The target is the acyl carrier protein of Photorhabdus luminescens.

Target sequence: MNQLEIVARESLVASLTISITAQAISLQENMSDAYGLTSLNKVLFITSLCNKMKIDLSRFTEDDLENMRTLGNVIDILSAHAAT

Starting minibinder sequence: SEKKKERKRELLRMLRKYKRQLLRMLRDFLKKKDEETRKKIQEIIDEAFDRIEDEIKKGEIEDDEELMDAINEAIQKAVEKIKEIEKESQ

Computed backbone of the complex, before any changes:
């Protein structure tokens, strides 16, 4: 498991109101539907994750933001921006 | 110097893009609020980003990492205030 996935899992857990371990999060589940991630907590999750990983959120496209529905989506999008 | 002024302009452009991205992420959330609540939330966000803008202009924020840290802290505080407004609206 790479560093981005580890930090992303931990950041998501910290932003959720339910009790769940980082290892129990599915990369394929919609985060709102499966884990109750609210819009406000999603903002905290994404901005905190980008800050920890030193990824510039200002460079994301509108499609990037709209496509952040699952944790796997988030990891893939951030990976693409971290590589540049 | 000219390098320092250009750096401030770049940081200000980055700040404006961050604010735009925040508002995009909140678009559906804000649509569900009445106009008065939406206005209060917008003011919270504007004030947070205006403070960071002033820090850039004063030279208190000088690079991308400092800006990203300031934005992260400002967003955390703004979300706390927004959650307080939601409690009052319940």
């Amino acid at each position: 498991m790479n560093q981005l996935e580890i930090v992303a899992r931990e950041s998501l857990v910290a932003s959720l109101t339910i009790s769940i371990t980082a290892q129990a999060i599915s990369l394929q589940e919609n985060m709102s539907d499966a884990y109750g991630l609210t819009s406000l907590n999603k903002v905290l999750f994404i901005t905190s994750l980008c800050n920890k990983m030193k990824i510039d959120l200002s460079r994301f496209t509108e499609d990037d933001l709209e496509n952040m529905r699952t944790l796997g989506n988030v990891i893939d999008i951030l990976s693409a921006h971290a590589a540049t | 110097s000219e390098k320092k002024k250009e750096r401030k302009r770049e940081l200000l452009r980055m700040l404006r893009k961050y604010k735009r991205q925040l508002l995009r992420m909140l678009r559906d959330f804000l649509k569900k609020k009445d106009e008065e609540t939406r206005k209060k939330i917008q003011e919270i966000i504007d004030e947070a980003f205006d403070r960071i803008e002033d820090e850039i202009k004063k030279g208190e924020i000088e690079d991308d990492e400092e800006l990203m840290d300031a934005i992260n802290e400002a967003i955390q505080k703004a979300v706390e205030k927004i959650k307080e407004i939601e409690k009052e609206s319940q």

All structures and binding effects described here were predicted by computation, not measured.

## Variant 1: M14K

According to the structural model, M14K, in the binder's first helix, decreased binding relative to the starting design, which served as the first lead. The methionine had only grazed the target's D56 and S58, whereas the lysine formed a salt bridge with D56. However, the binder's Y18 and Q21 lost their hydrogen bonds to the backbone of target L57, suggesting that the new charge pair did not make up for the disturbance nearby.

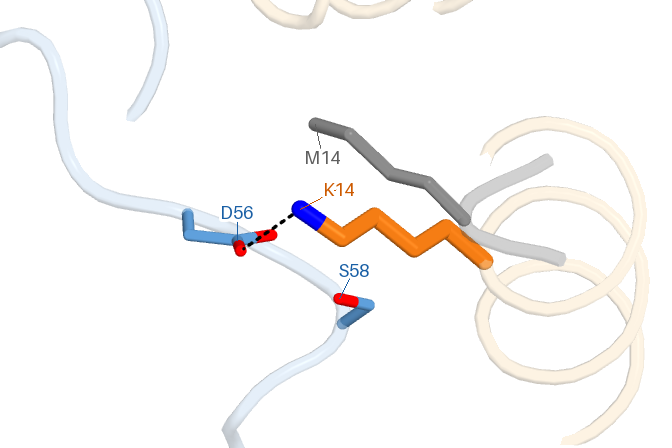
M14K beside target D56 and S58, with the old side chain in gray, the new one in orange and target residues in blue. The close-ups each come from a single predicted structure, whose polar contacts are dashed; the discussion ignores those that don't recur across predictions.

## Variant 2: I75A

Judged against the current lead, the I75A variant had a looser predicted hold on the target. The isoleucine, in the binder's third helix, had rested against target T47, while the alanine scarcely reached T47 or L44. Shortening the side chain probably left useful nonpolar surface uncovered.

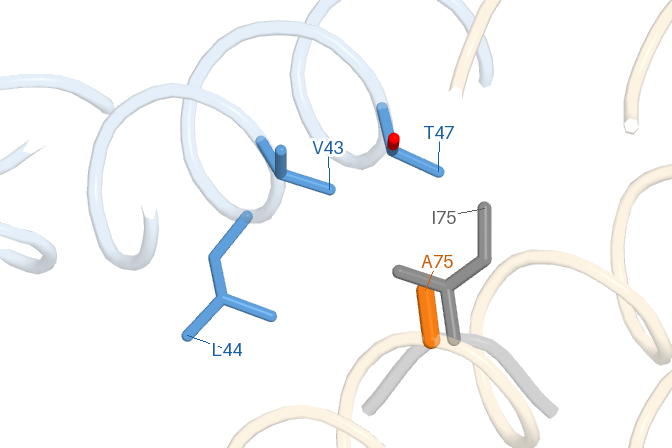
I75A with target V43, L44 and T47.

## Variant 3: I75N

The complex bearing I75N was predicted to be far looser than that of the current lead. The asparagine lay against target S48 instead of T47, and the binder settled into a different position. Its Y18 moved toward target N51, its L22 and M25 met T47, and its K17 and Y18 let go of target S58. A polar amide was apparently a poor substitute for the isoleucine's hydrocarbon surface.

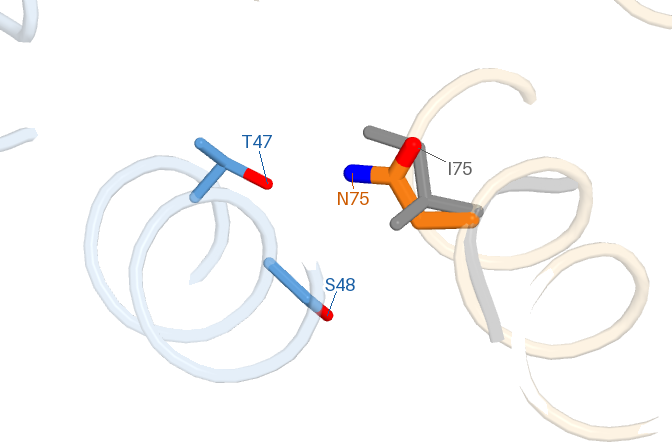
I75N with target T47 and S48, the old binder superimposed on the new pose.

## Variant 4: D69H

When the binder took on D69H, its predicted engagement with the target was impaired. The aspartate, in the third helix, had hydrogen-bonded to target N51. With histidine, the link to N51 became a backbone hydrogen bond, and the binder's Q21 lost contact with target L65. The bulkier ring may have fitted this polar spot less well, although the contact changes were modest.

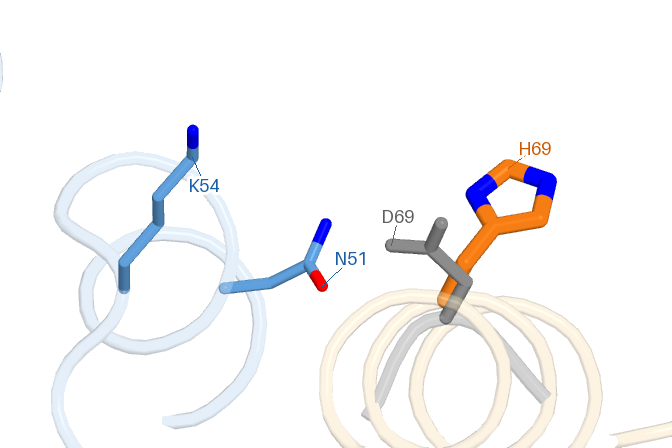
D69H with target N51 and K54.

## Variant 5: I75L

I75L was computed to be strongly unfavorable for binding. Like isoleucine, the leucine lay against target T47. Elsewhere, the binder's Q21 lost its hydrogen bond to the backbone of target L57, while binder Y18, M25 and L26 gained contacts with target D56, V43 and L40, respectively. These changes did not explain so large a decline. With alanine, asparagine and leucine all faring worse, the position seemed to need isoleucine's particular branched shape as well as its hydrophobicity.

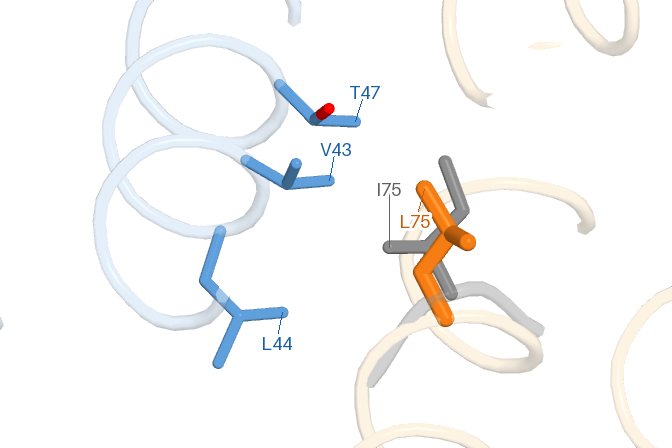
I75L with target V43, L44 and T47.

## Variant 6: R27W

In the structural model, R27W decreased binding to the target. The arginine, in the first helix, had formed a salt bridge with target E62, whereas the tryptophan found no lasting partner. Binder Q21 also lost its hydrogen bond to the backbone of target L57, and binder F29 parted from target S39. A neutral aromatic ring probably had little to offer this acidic patch.

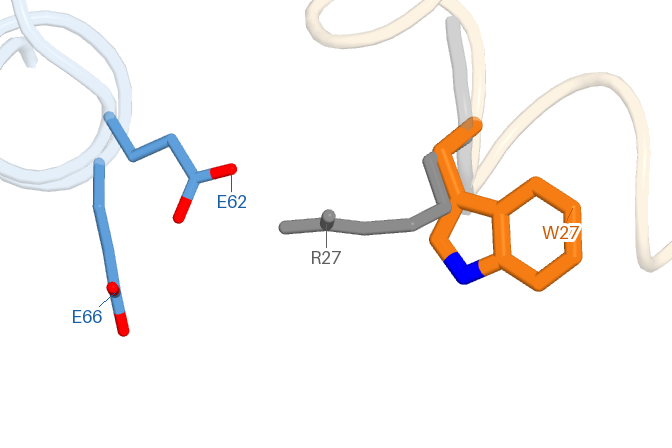
R27W with target E62 and E66.

## Variant 7: M68N

Compared with the current lead, the M68N variant was predicted to grip the target more loosely. The methionine, in the third helix, had leaned on target K54; the asparagine instead made a backbone hydrogen bond with target N51. Binder Y18 also lost its hold on target L57's backbone and on S58. A long, flexible, nonpolar side chain can lie along the hydrocarbon stem of a lysine, which a short amide was presumably less able to do.

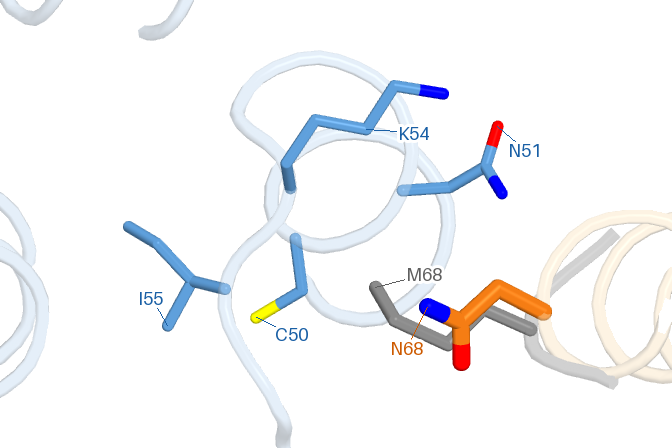
M68N with target C50, N51, K54 and I55.

## Variant 8: N72T

The complex formed with N72T was likely about as tight as that of the current lead, by prediction. Both asparagine and threonine sat against target N51 from the binder's third helix, and the other contacts were unchanged. Either small, neutral, polar side chain seemed adequate here, and the lead kept its asparagine.

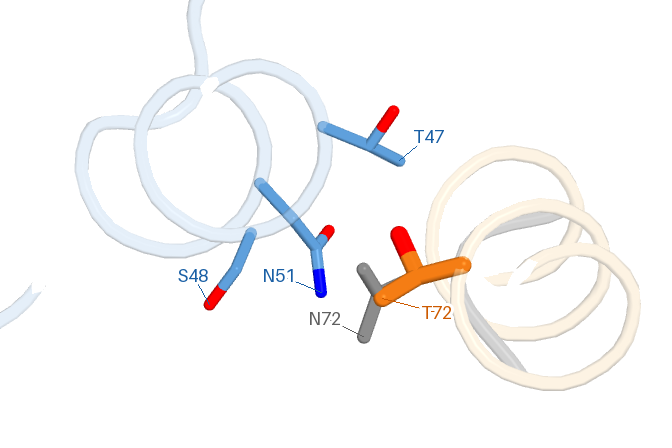
N72T with target T47, S48 and N51.

## Variant 9: N72D

With N72D, the binder's modelled engagement with the target was severely impaired. The aspartate gave up asparagine's contact with target N51 for a hydrogen bond to S48 and a salt bridge with K52. The binder was displaced, its Y18 moving from target L57 and S58 to T47 and N51. Because the two side chains are nearly the same size, the added charge was the likely cause, perhaps drawing the binder into a poorer overall arrangement.

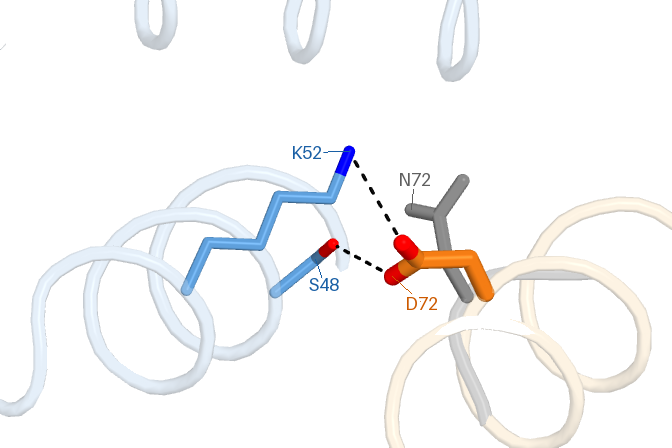
N72D with target S48 and K52, the old binder superimposed on the new pose.

## Variant 10: K17R

K17R was predicted to be about neutral for binding. The arginine, in the first helix, kept lysine's contact with target S58 and added a hydrogen bond to it. Meanwhile, binder Q21 traded its close packing against target L57 and L65 for contact with S58. Gains and losses may have cancelled, and the mutation was not retained.

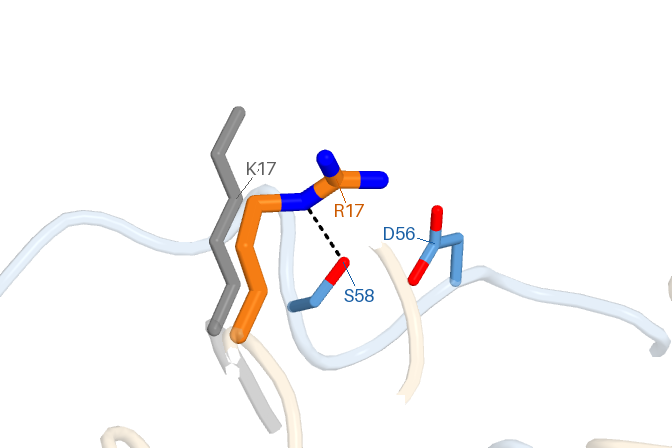
K17R with target D56 and S58.

## Variant 11: Y18A

According to the structural model, Y18A increased binding, and this variant became the current lead. The tyrosine, in the first helix, had touched target L57 and S58 and hydrogen-bonded to the L57 backbone. The alanine only brushed S58, and binder Q21 lost its own hydrogen bond to L57, but binder M25 now reached that leucine. Removing the large ring may have let the helix sit more comfortably on the target. The hydrogen bonds to L57, whose loss had accompanied several earlier declines, were evidently dispensable in this setting.

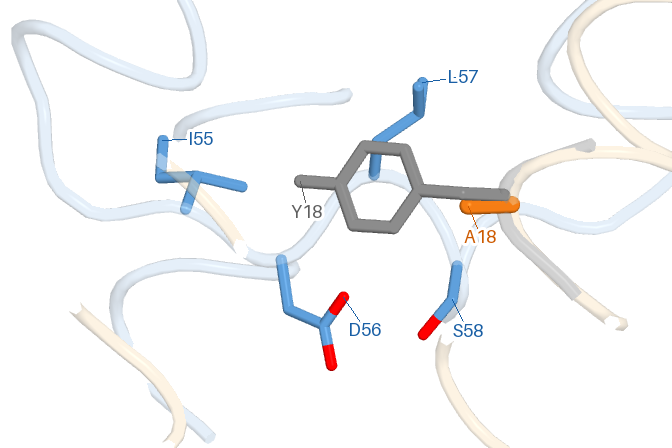
Y18A with target I55, D56, L57 and S58.

## Variant 12: K17H

Judged against the current lead, which now carried Y18A, the K17H variant's predicted hold was neither firmer nor looser. Histidine touched target S58 just as lysine had. Since arginine had also been tolerated, this contact seemed to depend little on side-chain shape or a full positive charge. The lysine stayed.

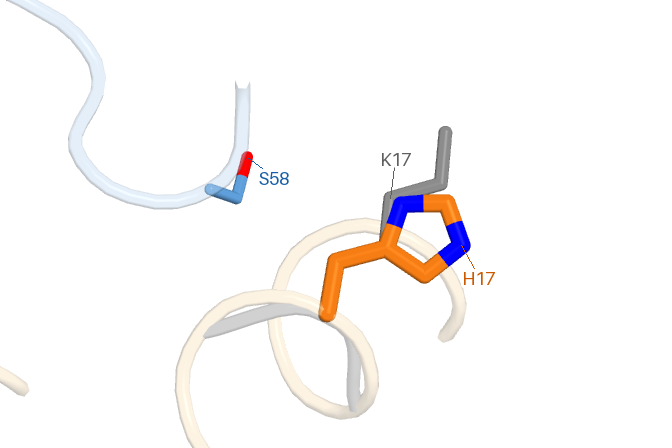
K17H with target S58.

## Variant 13: D69S

The complex bearing D69S was computed to be much like the current lead's in strength. The serine made only glancing contact with target N51, so the aspartate's hydrogen bond disappeared at no evident cost. This suggested that histidine's earlier penalty, seen before Y18A, arose from its bulk rather than from removal of the carboxylate. The lead retained aspartate.

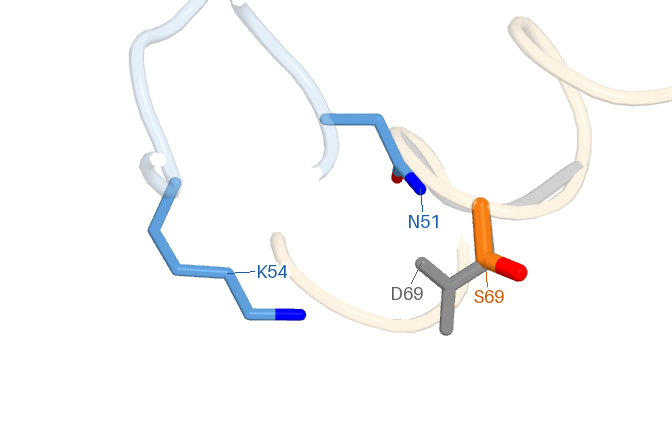
D69S with target N51 and K54.

## Variant 14: Q21Y

When the binder took on Q21Y, its predicted engagement was enhanced, and the current lead became the design with both Y18A and Q21Y. The glutamine, in the first helix, had touched target L57, S58 and L65 and hydrogen-bonded to the F60 backbone. The tyrosine nestled among target I46, L57, F60 and L65 and hydrogen-bonded to both the backbone and side chain of T47.

Binder M25 moved from target L57 and L65 toward K42, binder N72 gained contact with target T47, and binder R27 lost its salt bridge with target E62. Better filling of a hydrophobic pocket probably outweighed the losses.

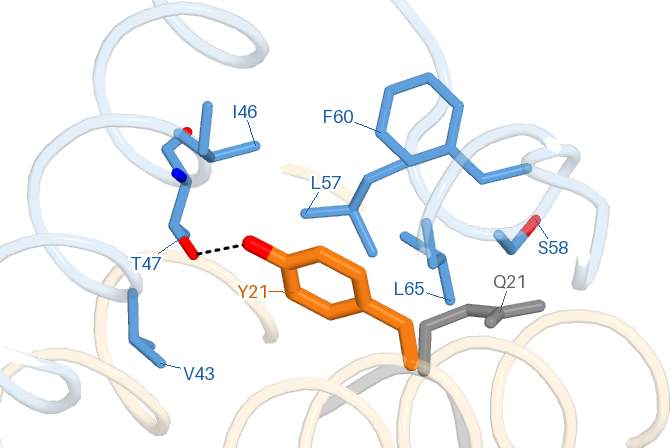
Q21Y with target V43, I46, T47, L57, S58, F60 and L65.

## Variant 15: Y21V

Y21V was roughly neutral for predicted binding. The valine touched target L57, S58, F60 and L65, but lacked the tyrosine's reach to I46 and its hydrogen bonds to T47. Neighbors may have compensated, as binder M14, A18 and M25 gained contacts with target D56, S58 and L65, respectively. That valine could match tyrosine implied that nonpolar contact mattered more here than the ring or its hydroxyl. The lead kept tyrosine.

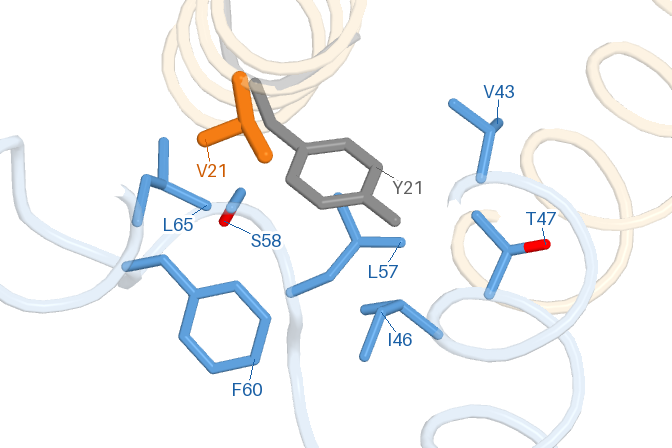
Y21V with target V43, I46, T47, L57, S58, F60 and L65.

## Variant 16: E88A

In the structural model, E88A left binding essentially unaffected. Neither glutamate nor alanine made persistent contact with the target from this position near the end of the third helix, which probably accounted for the indifference. The mutation was not carried forward.

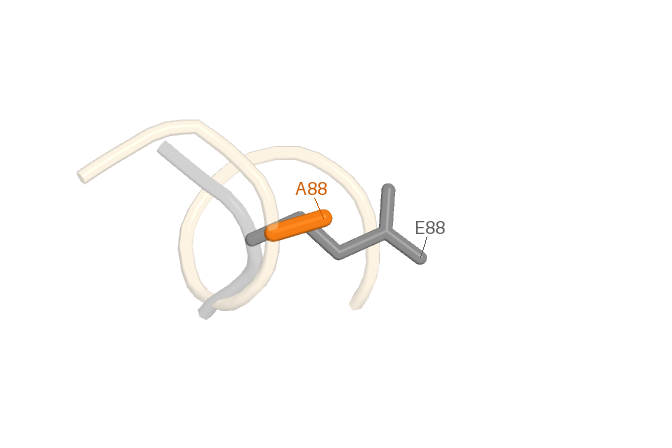
E88A, with no target residue close enough to be drawn.

## Variant 17: N72H

Against the current lead, the N72H variant's predicted hold was far looser. The histidine kept asparagine's contacts with target T47 and N51 and added S48. However, binder Y21 lost its contact with target I46 and its hydrogen bond to the T47 side chain, turning toward S58 and the F60 backbone. The larger ring may have crowded the target helix and unseated the tyrosine. Among the replacements at position 72, only the small, uncharged threonine had been tolerated.

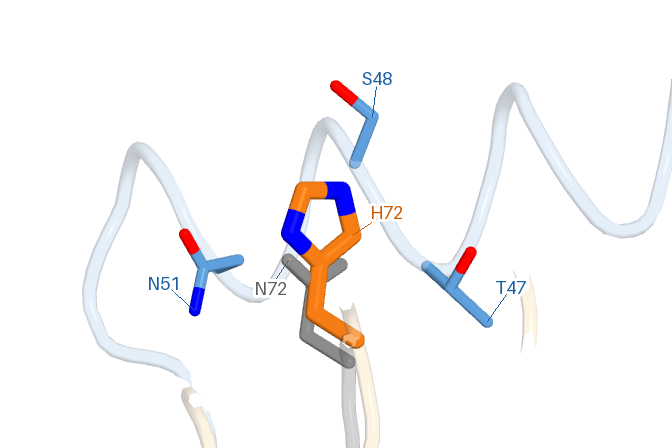
N72H with target T47, S48 and N51.

## What the predictions favored

The best design overall carried Y18A and Q21Y. It had a confidently modelled interface and was predicted to bind better than the starting design.

Final sequence: SEKKKERKRELLRMLRKAKRYLLRMLRDFLKKKDEETRKKIQEIIDEAFDRIEDEIKKGEIEDDEELMDAINEAIQKAVEKIKEIEKESQ

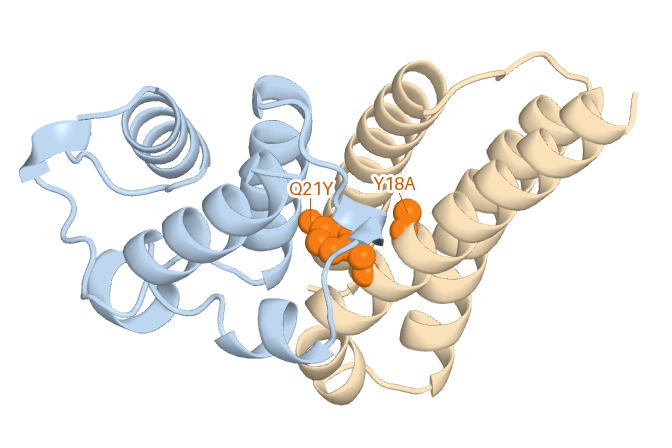
The final complex, with the target in pale blue, the binder in pale orange and the side chains that differ from the start as orange spheres.

The predictions favored a hydrophobic side chain at binder position 21, facing target L57, F60 and L65, with tyrosine and valine serving about equally. Beside it, they preferred alanine to tyrosine at 18. In the third helix, they favored isoleucine at 75 against target T47, a small neutral residue at 72 near N51, and methionine over asparagine at 68. Aspartate or serine suited 69, while 17 and 88 accepted the substitutions tried.

Other modelled contacts came from positions that were never varied. Binder L22, M25 and L26 covered target V43, and binder F29, Q76, V79, I82 and K83 lined the surface around target L40 and L44. Salt bridges joined binder R24 to target E62 and E66, and binder E65 to target K54.

The changes to avoid, on these predictions, were alanine, asparagine or even leucine at binder position 75, negative charge or bulk at 72, histidine at 69, tryptophan at 27 and lysine at 14. Added salt bridges or hydrogen bonds did not by themselves improve predicted binding; this target appeared to reward well-fitted nonpolar contact without crowding.